User: The target is the archaeal CRISPR type III-B/RAMP module-associated protein Cmr5.

Target sequence: MSDHDSILSAMRDIERLLNSLESKEKSEVGKSFRARCRELPSLIEDAGFVSALSFCYAKAGSKNYNQIKNMLEKGDEKIKDSASTEKSYAIYLYFILKRLNDLKLIEDAHLNTPIQALEEIEKGKSRVASKLLRPYLVQLKKLSEALFEA

Starting minibinder: SMLEKALEQIVNFLRGQGESASSVKNSLISIKNYMKRTGEGNLKDVKDLLDIVEEFLRLFGGRLSPEKKREAEQIRDLLREILAVAEKIEAANQ

Modelled complex:
């Protein structure tokens, strides 16, 4: 099935997020992440992939992005409920960059440098990246709606 | 296909959005009977469905109500039965 890897990846990423959230299913960061999963696919479609994810990075800020990346990768510190909006953009951006890396569209080093990752995608990979991400983003939305409160 | 429709139903059931366990089980029973009757079935697609349910239970089983977990396990077990049918079909087509 063509969506099989996307479904599995989304399940693993959401479970990793749940385990990293201080308040689990009731997390304010988790609720905000659910909102991002509902909003951002349309923004990607309307404004374009690179523009939408550049916006995510601007909303997250580089400090939050780096902290969130480390917390999700290492798992030794819980994501606190403060600054839930900024953190939610960081989580969403990280999951997309991680998925692009899994799909071999960006390098491991690009996970540390979102702007360089997006520049790499803009070199003729934007349409392919958007197409390959779509099943994954659909599953993230569905799982976030199932697991986090509005 | 029947298996693609079943995937959608299973995902909707697992995430609790409008799909009953009975509906999913009835669809899977229909698939099993179709495969037995026709000798047509896709082993890879059955494995893929089973992988999704097994991974969901591994990742989220501890967060499910006892009833929801039991229902997901019933669906897993039915998919294992369907896998056995698909394996026989694959062997017969060798």
């Amino acid at each position: 099935m063509s969506d099989h890897d996307s479904i599995l990846s989304a399940m693993r990423d959401i479970e990793r997020l749940l385990n990293s959230l201080e308040s689990k299913e009731k997390s304010e960061v988790g609720k905000s992440f659910r909102a991002r999963c509902r909003e951002l696919p349309s923004l990607i479609e309307d404004a374009g992939f690179v523009s939408a994810l550049s916006f995510c990075y601007a909303k997250a800020g580089s400090k939050n992005y780096n902290q969130i990346k480390n917390m999700l990768e290492k798992g030794d510190e819980k994501i606190k409920d403060s600054a839930s909006t900024e953190k939610s953009y960081a989580i969403y951006l990280y999951f997309i960059l991680k998925r692009l890396n899994d799909l071999k569209l960006i390098e491991d080093a690009h996970l540390n440098t979102p702007i360089q990752a997006l520049e790499e995608i803009e070199k003729g990979k934007s349409r392919v990246a958007s197409k390959l991400l779509r099943p994954y983003l659909v599953q993230l939305k569905k799982l976030s709606e199932a697991l986090f409160e509005a | 296909s029947m298996l693609e429709k079943a995937l959608e139903q299973i995902v909707n059931f697992l995430r609790g959005q409008g799909e009953s366990a009975s509906s999913v089980k009835n669809s899977l029973i229909s698939i099993k009977n179709y495969m037995k009757r026709t000798g047509e079935g896709n082993l890879k697609d059955v494995k893929d469905l089973l992988d999704i349910v097994e991974e969901f239970l591994r990742l989220f089983g501890g967060r499910l109500s006892p009833e929801k977990k039991r229902e997901a396990e019933q669906i897993r077990d039915l998919l294992r039965e369907i896998l056995a049918v698909a394996e026989k079909i694959e062997a017969a087509n060798q």

Model: All structures and outcomes here are computed by a prediction model, so real binding may differ.

User: What does a first trial of Leu3→Ile/Leu7→Ile/Lys44→Arg/Leu59→Gln do to the binder?

Model: It ranks far lower than the starting design, which remains the parent. The binder's Leu59 lies against target Met11, Arg12 and Glu15, and its Leu7 against target Met1 and Ile7. The variant has no reliable placement, so its contacts are unknown. Polar glutamine may suit Met11 poorly, but the replacements cannot be judged separately.

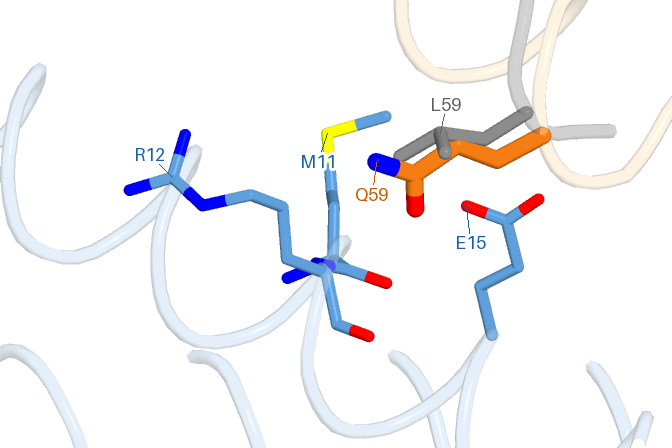
Leu59→Gln is shown beside target Met11, Arg12 and Glu15, with the old side chain gray, the new one orange and target residues blue. In every panel, a dashed line is a polar contact in that particular model; some don't hold up in repeat predictions, and the text doesn't count them.

User: What about Leu7→Val/Leu49→Lys/Asp51→Phe/Leu59→Val?

Model: The calculation strongly disfavors it and cannot place it with confidence. Valine shortens two hydrophobic contact residues, lysine brings charge to a position beside target Met1, and phenylalanine cannot make Asp51's hydrogen bond to target His4. Any of these could contribute.

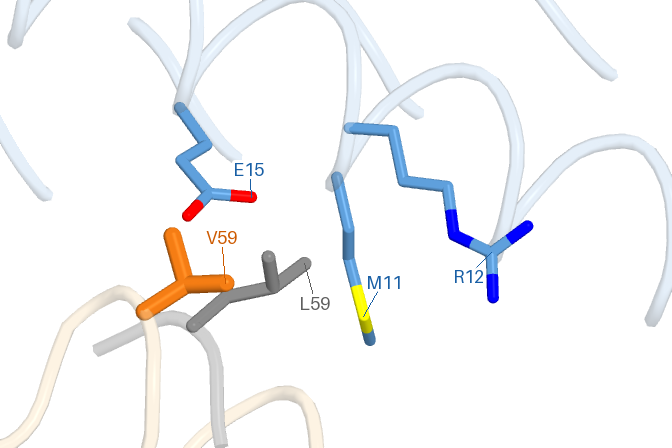
Leu59→Val is shown with target Met11, Arg12 and Glu15.

User: And Val11→Ile/Arg15→Trp/Glu55→Leu/Phe60→Gln?

Model: This comes out far behind, with no dependable pose. In the parent, Glu55 forms a salt bridge with target Arg12, and Phe60 covers target Met11 and Glu15. Losing that charge and that ring may matter, though added bulk at binder positions 11 and 15 could too.

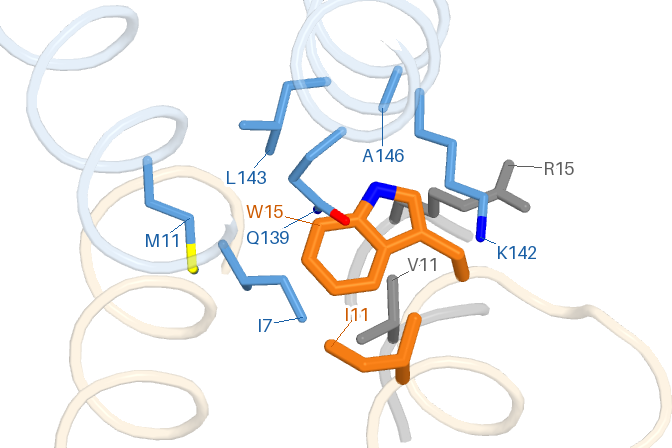
Arg15→Trp and Val11→Ile are shown near target Met11, Gln139, Lys142 and Leu143.

User: How does Phe56→Leu/Leu59→Met fare?

Model: It ranks much lower, and its position on the target is uncertain. Both original residues, on the binder's third helix, touch target Met11. Since the replacements are also hydrophobic, shape probably matters here as well as greasiness.

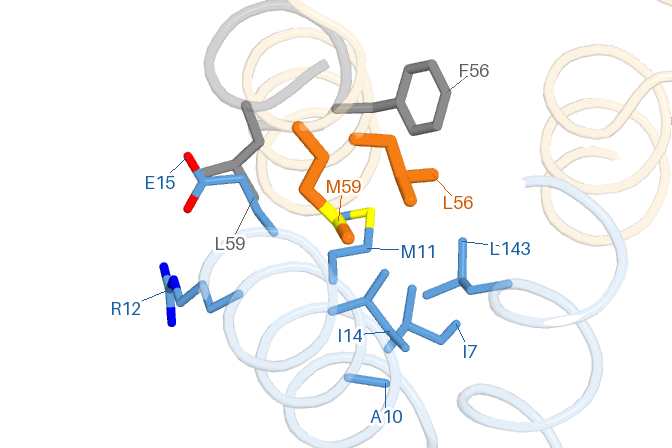
Leu59→Met and Phe56→Leu are laid onto the parent's pose near target Met11, Arg12 and Glu15.

User: What happens with Leu3→Phe/Ile52→Val/Leu59→Ala/Phe60→Trp?

Model: The prediction puts it far behind and finds no convincing arrangement. Valine trims Ile52, which meets target His4 and Ile7, while alanine removes most of Leu59 and tryptophan enlarges its neighbor. Gaps or crowding around target Met11 are plausible causes.

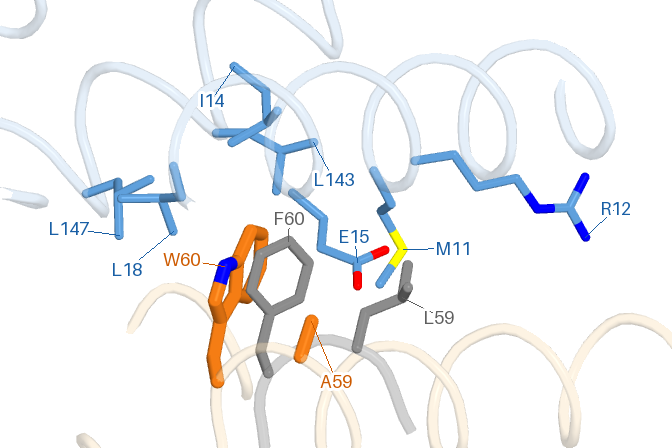
Phe60→Trp and Leu59→Ala are shown with target Met11, Arg12, Glu15 and Leu18.

User: And Phe56→His/Phe60→Ile?

Model: This pair is heavily disfavored and yields no trustworthy pose. Both phenylalanines rest on target Met11 in the parent. A smaller, polar ring and a branched aliphatic chain probably cover it less well, so at least one phenylalanine seems important.

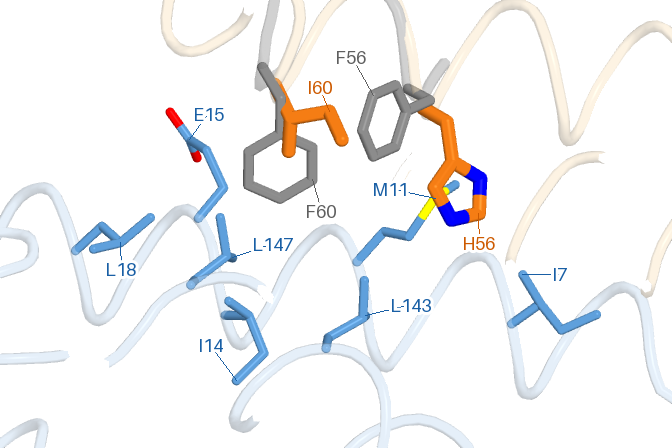
Phe60→Ile and Phe56→His are overlaid on the parent's pose near target Met11, Ile14 and Glu15.

User: What comes of Glu4→Lys/Leu7→Phe/Lys44→Gln/Leu49→Ile?

Model: It ranks about level, so the starting design is still the parent. Binder Phe7 keeps the contacts with target Met1 and Ile7, and Ile49 still meets Met1. Binder Arg15 gains a hydrogen bond to target Gln139, while Asp45 loses one to the Met1 backbone. This end of the interface appears to tolerate some hydrophobic exchanges.

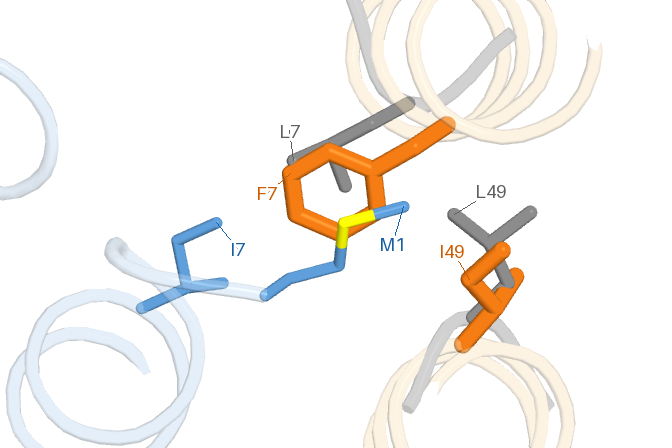
Leu7→Phe and Leu49→Ile are shown with target Met1 and Ile7.

User: How about Lys5→Glu/Lys25→Ile/Asp51→Glu/Asn93→Lys?

Model: That ranks higher and becomes the parent, with all four replacements carried forward. Binder Glu51 keeps the hydrogen bond to target His4 and, being one carbon longer, also reaches target Leu8. The other positions make no lasting target contact. Glu51 is thus the likeliest explanation, though it is not tested alone.

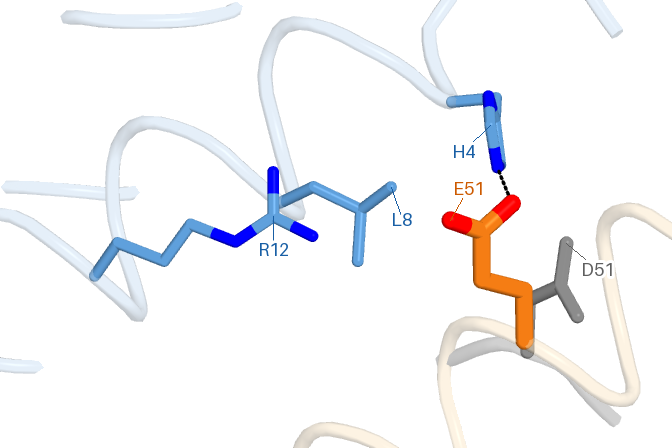
Asp51→Glu is shown with target His4, Leu8 and Arg12.

User: What does Lys44→Leu/Arg63→Leu do?

Model: It comes out behind the new parent. Binder Arg63 lies along target Leu18 and forms a salt bridge with target Glu25, whereas leucine only grazes Leu18 and has no charge. Position 44 merely loses a faint touch on target Met1, so the missing arginine is the more probable cause.

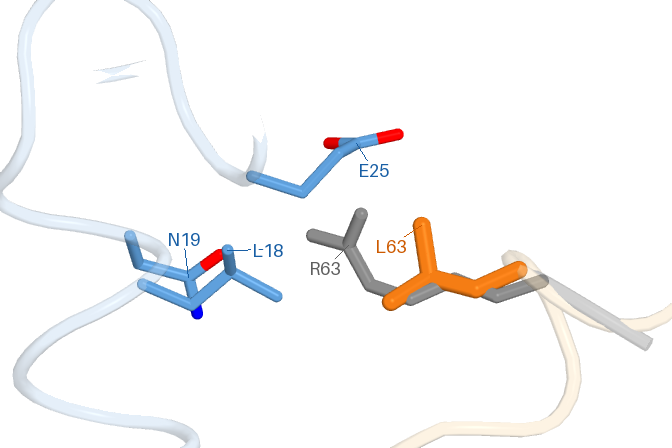
Arg63→Leu is shown with target Leu18, Asn19 and Glu25.

User: And Arg15→Phe/Leu78→Ile?

Model: The calculation strongly favors it, and both replacements pass into the next parent. Arg15, on the binder's first helix, holds a positive charge close to target Lys142. Phenylalanine removes that repulsion and nestles against target Met11, Lys142 and Leu143. Binder Asn12 also gains a hydrogen bond to Lys142, Gln17 leans on the same lysine, and Val11 reaches target Ile7. Position 78 stays off the interface, so Phe15 probably drives the gain, although the two are not separated.

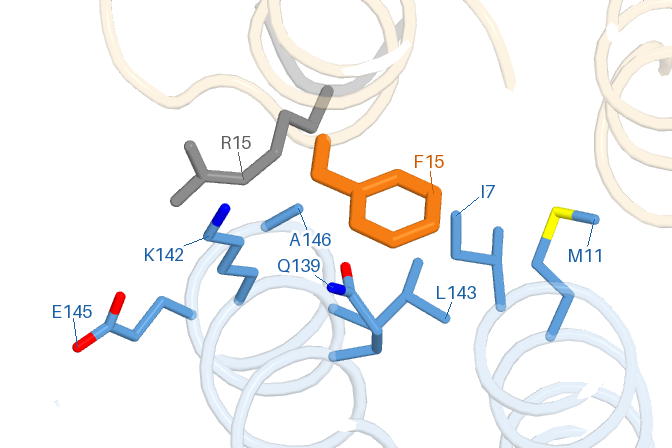
Arg15→Phe is shown among target residues including Met11, Lys142 and Leu143.

User: What about Asn12→Asp/Lys88→Glu?

Model: It ranks about the same and is not kept. At binder position 12, the hydrogen bond to target Lys142 becomes a salt bridge, while position 88 makes no steady contact. Aspartate's cost of shedding water may offset the added attraction.

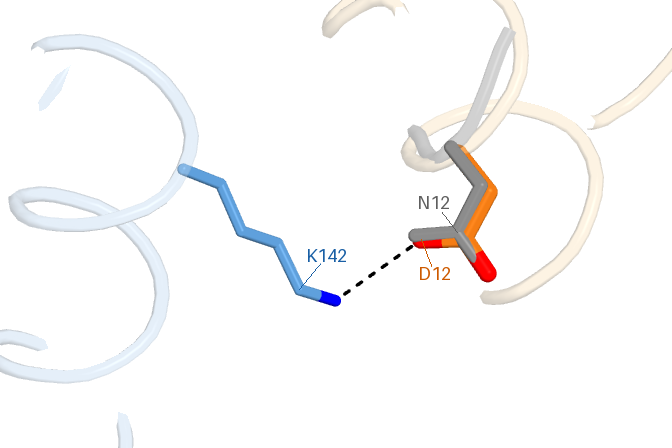
Asn12→Asp is shown with target Lys142.

User: And Asn12→Asp/Lys69→Arg?

Model: Again the prediction is essentially a tie, and the parent stays. The same salt bridge forms, and binder position 69 is off the interface. Target Lys142 seems equally content with a neutral or an acidic partner here.

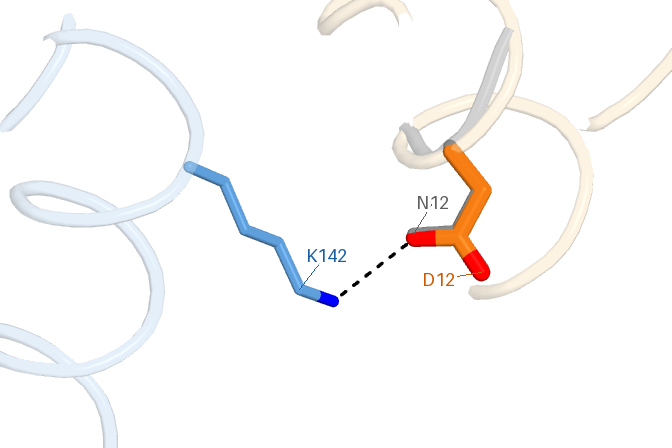
Asn12→Asp is drawn beside target Lys142.

User: How does Glu4→Lys/Asp48→Glu compare?

Model: It is neither favored nor disfavored, and is not carried forward. Binder position 4 loses touch with target Met1. Glu48 still meets target His4 but gives up Asp48's contact with Met1, including the backbone hydrogen bond. These interactions with the tip of the target chain appear dispensable.

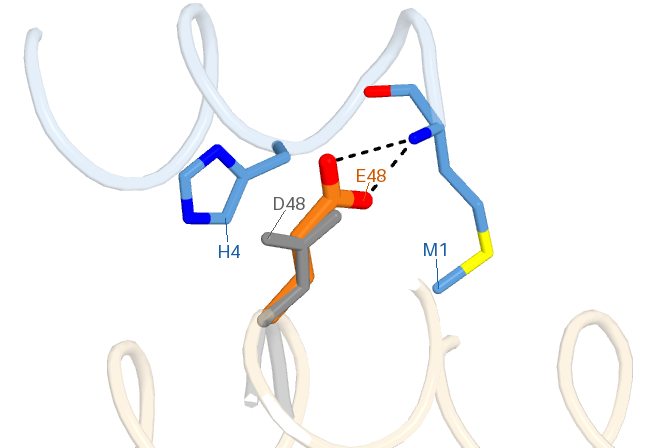
Asp48→Glu is shown with target Met1 and His4.

User: What happens with Glu51→Leu/Glu55→Arg/Phe56→Met/Phe60→Leu?

Model: It ranks far below the parent. Binder Leu51 still touches target Leu8 but loses the hydrogen bond to His4. Arg55 turns the salt bridge with target Arg12 into a meeting of like charges. Met56 stays on target Met11, while Leu60 keeps target Leu147 but loses Met11 and Glu15. The pose shifts too, and the losses may well compound.

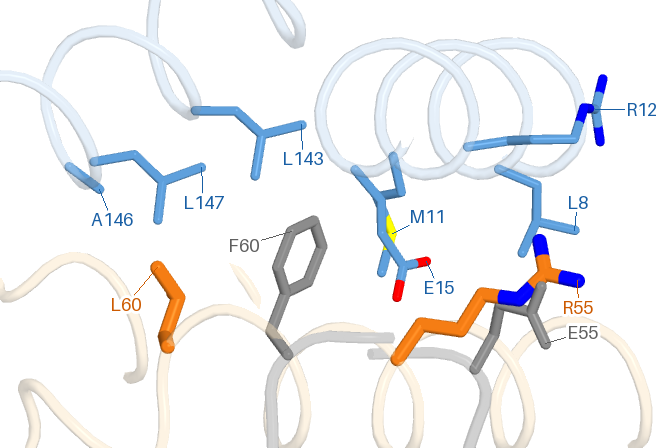
Glu55→Arg and Phe60→Leu are shown with target Met11, Arg12, Glu15 and Leu147.

User: And Leu7→Phe/Asp45→Glu?

Model: The calculation disfavors this pair. Binder Phe7 adds target Asp3 to its contacts with Met1 and Ile7, but binder positions 45 and 4 lose Met1, and Val11 loses Ile7. Phe7 is tolerated in an earlier combination, so the cause could be Glu45 or a poorer fit of the ring in this parent. The contacts do not settle it.

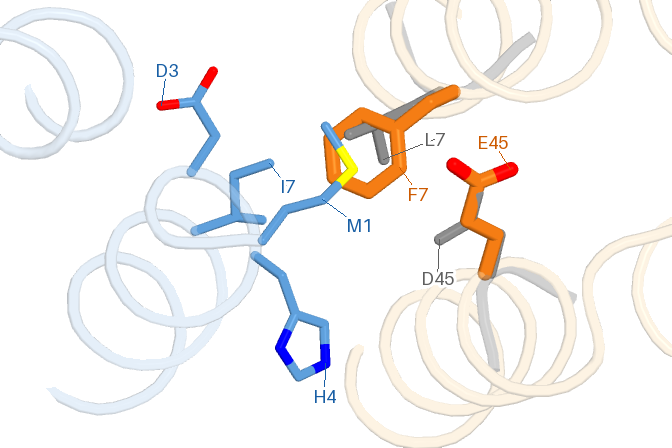
Leu7→Phe and Asp45→Glu are shown with target Met1, Asp3, His4 and Ile7.

User: What about Met2→Gln/Lys47→Arg/Phe56→Tyr/Ser65→Lys?

Model: It comes out roughly even, leaving the parent in place. Binder Tyr56 rests on target Met11 as phenylalanine does, and the other positions have no steady target contact. Keeping the six-membered ring may be what allows this replacement.

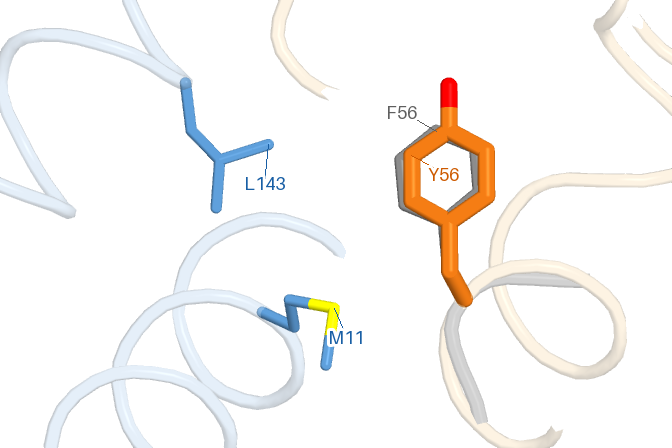
Phe56→Tyr is shown with target Met11 and Leu143.

User: Which design is best overall, and what does this target want from a binder?

Model: The best carries Lys5→Glu/Arg15→Phe/Lys25→Ile/Asp51→Glu/Leu78→Ile/Asn93→Lys. It ranks far higher than the start, with a confidently predicted interface.

Final sequence: SMLEEALEQIVNFLFGQGESASSVINSLISIKNYMKRTGEGNLKDVKDLLEIVEEFLRLFGGRLSPEKKREAEQIRDILREILAVAEKIEAAKQ

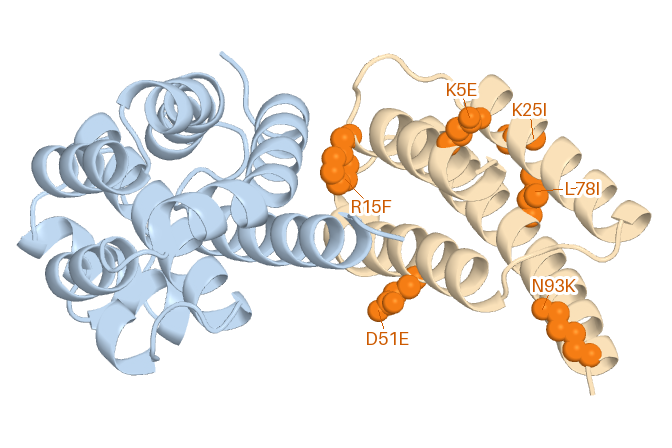
The final complex is shown with the target pale blue, the binder pale orange and side chains that differ from the start as orange spheres.

The predictions favor a hydrophobic cluster around target Met11, made of binder Phe15, Phe56, Leu59 and Phe60, with tyrosine acceptable at 56. Phe15 also reaches target Leu143 and Phe60 reaches Leu147, while binder Leu7, Val11 and Ile52 cover target Ile7.

Around that cluster they favor complementary polar side chains: binder Glu51 for target His4, Glu55 for Arg12, Arg63 for Glu25, and asparagine or aspartate at 12 for Lys142. Contacts with target Met1 appear more negotiable.

They argue against positive charge at binder positions 15 and 55, leucine at 63, and replacing Leu59 or Phe60. Those lessons come from combined replacements, so each single position's share remains an inference.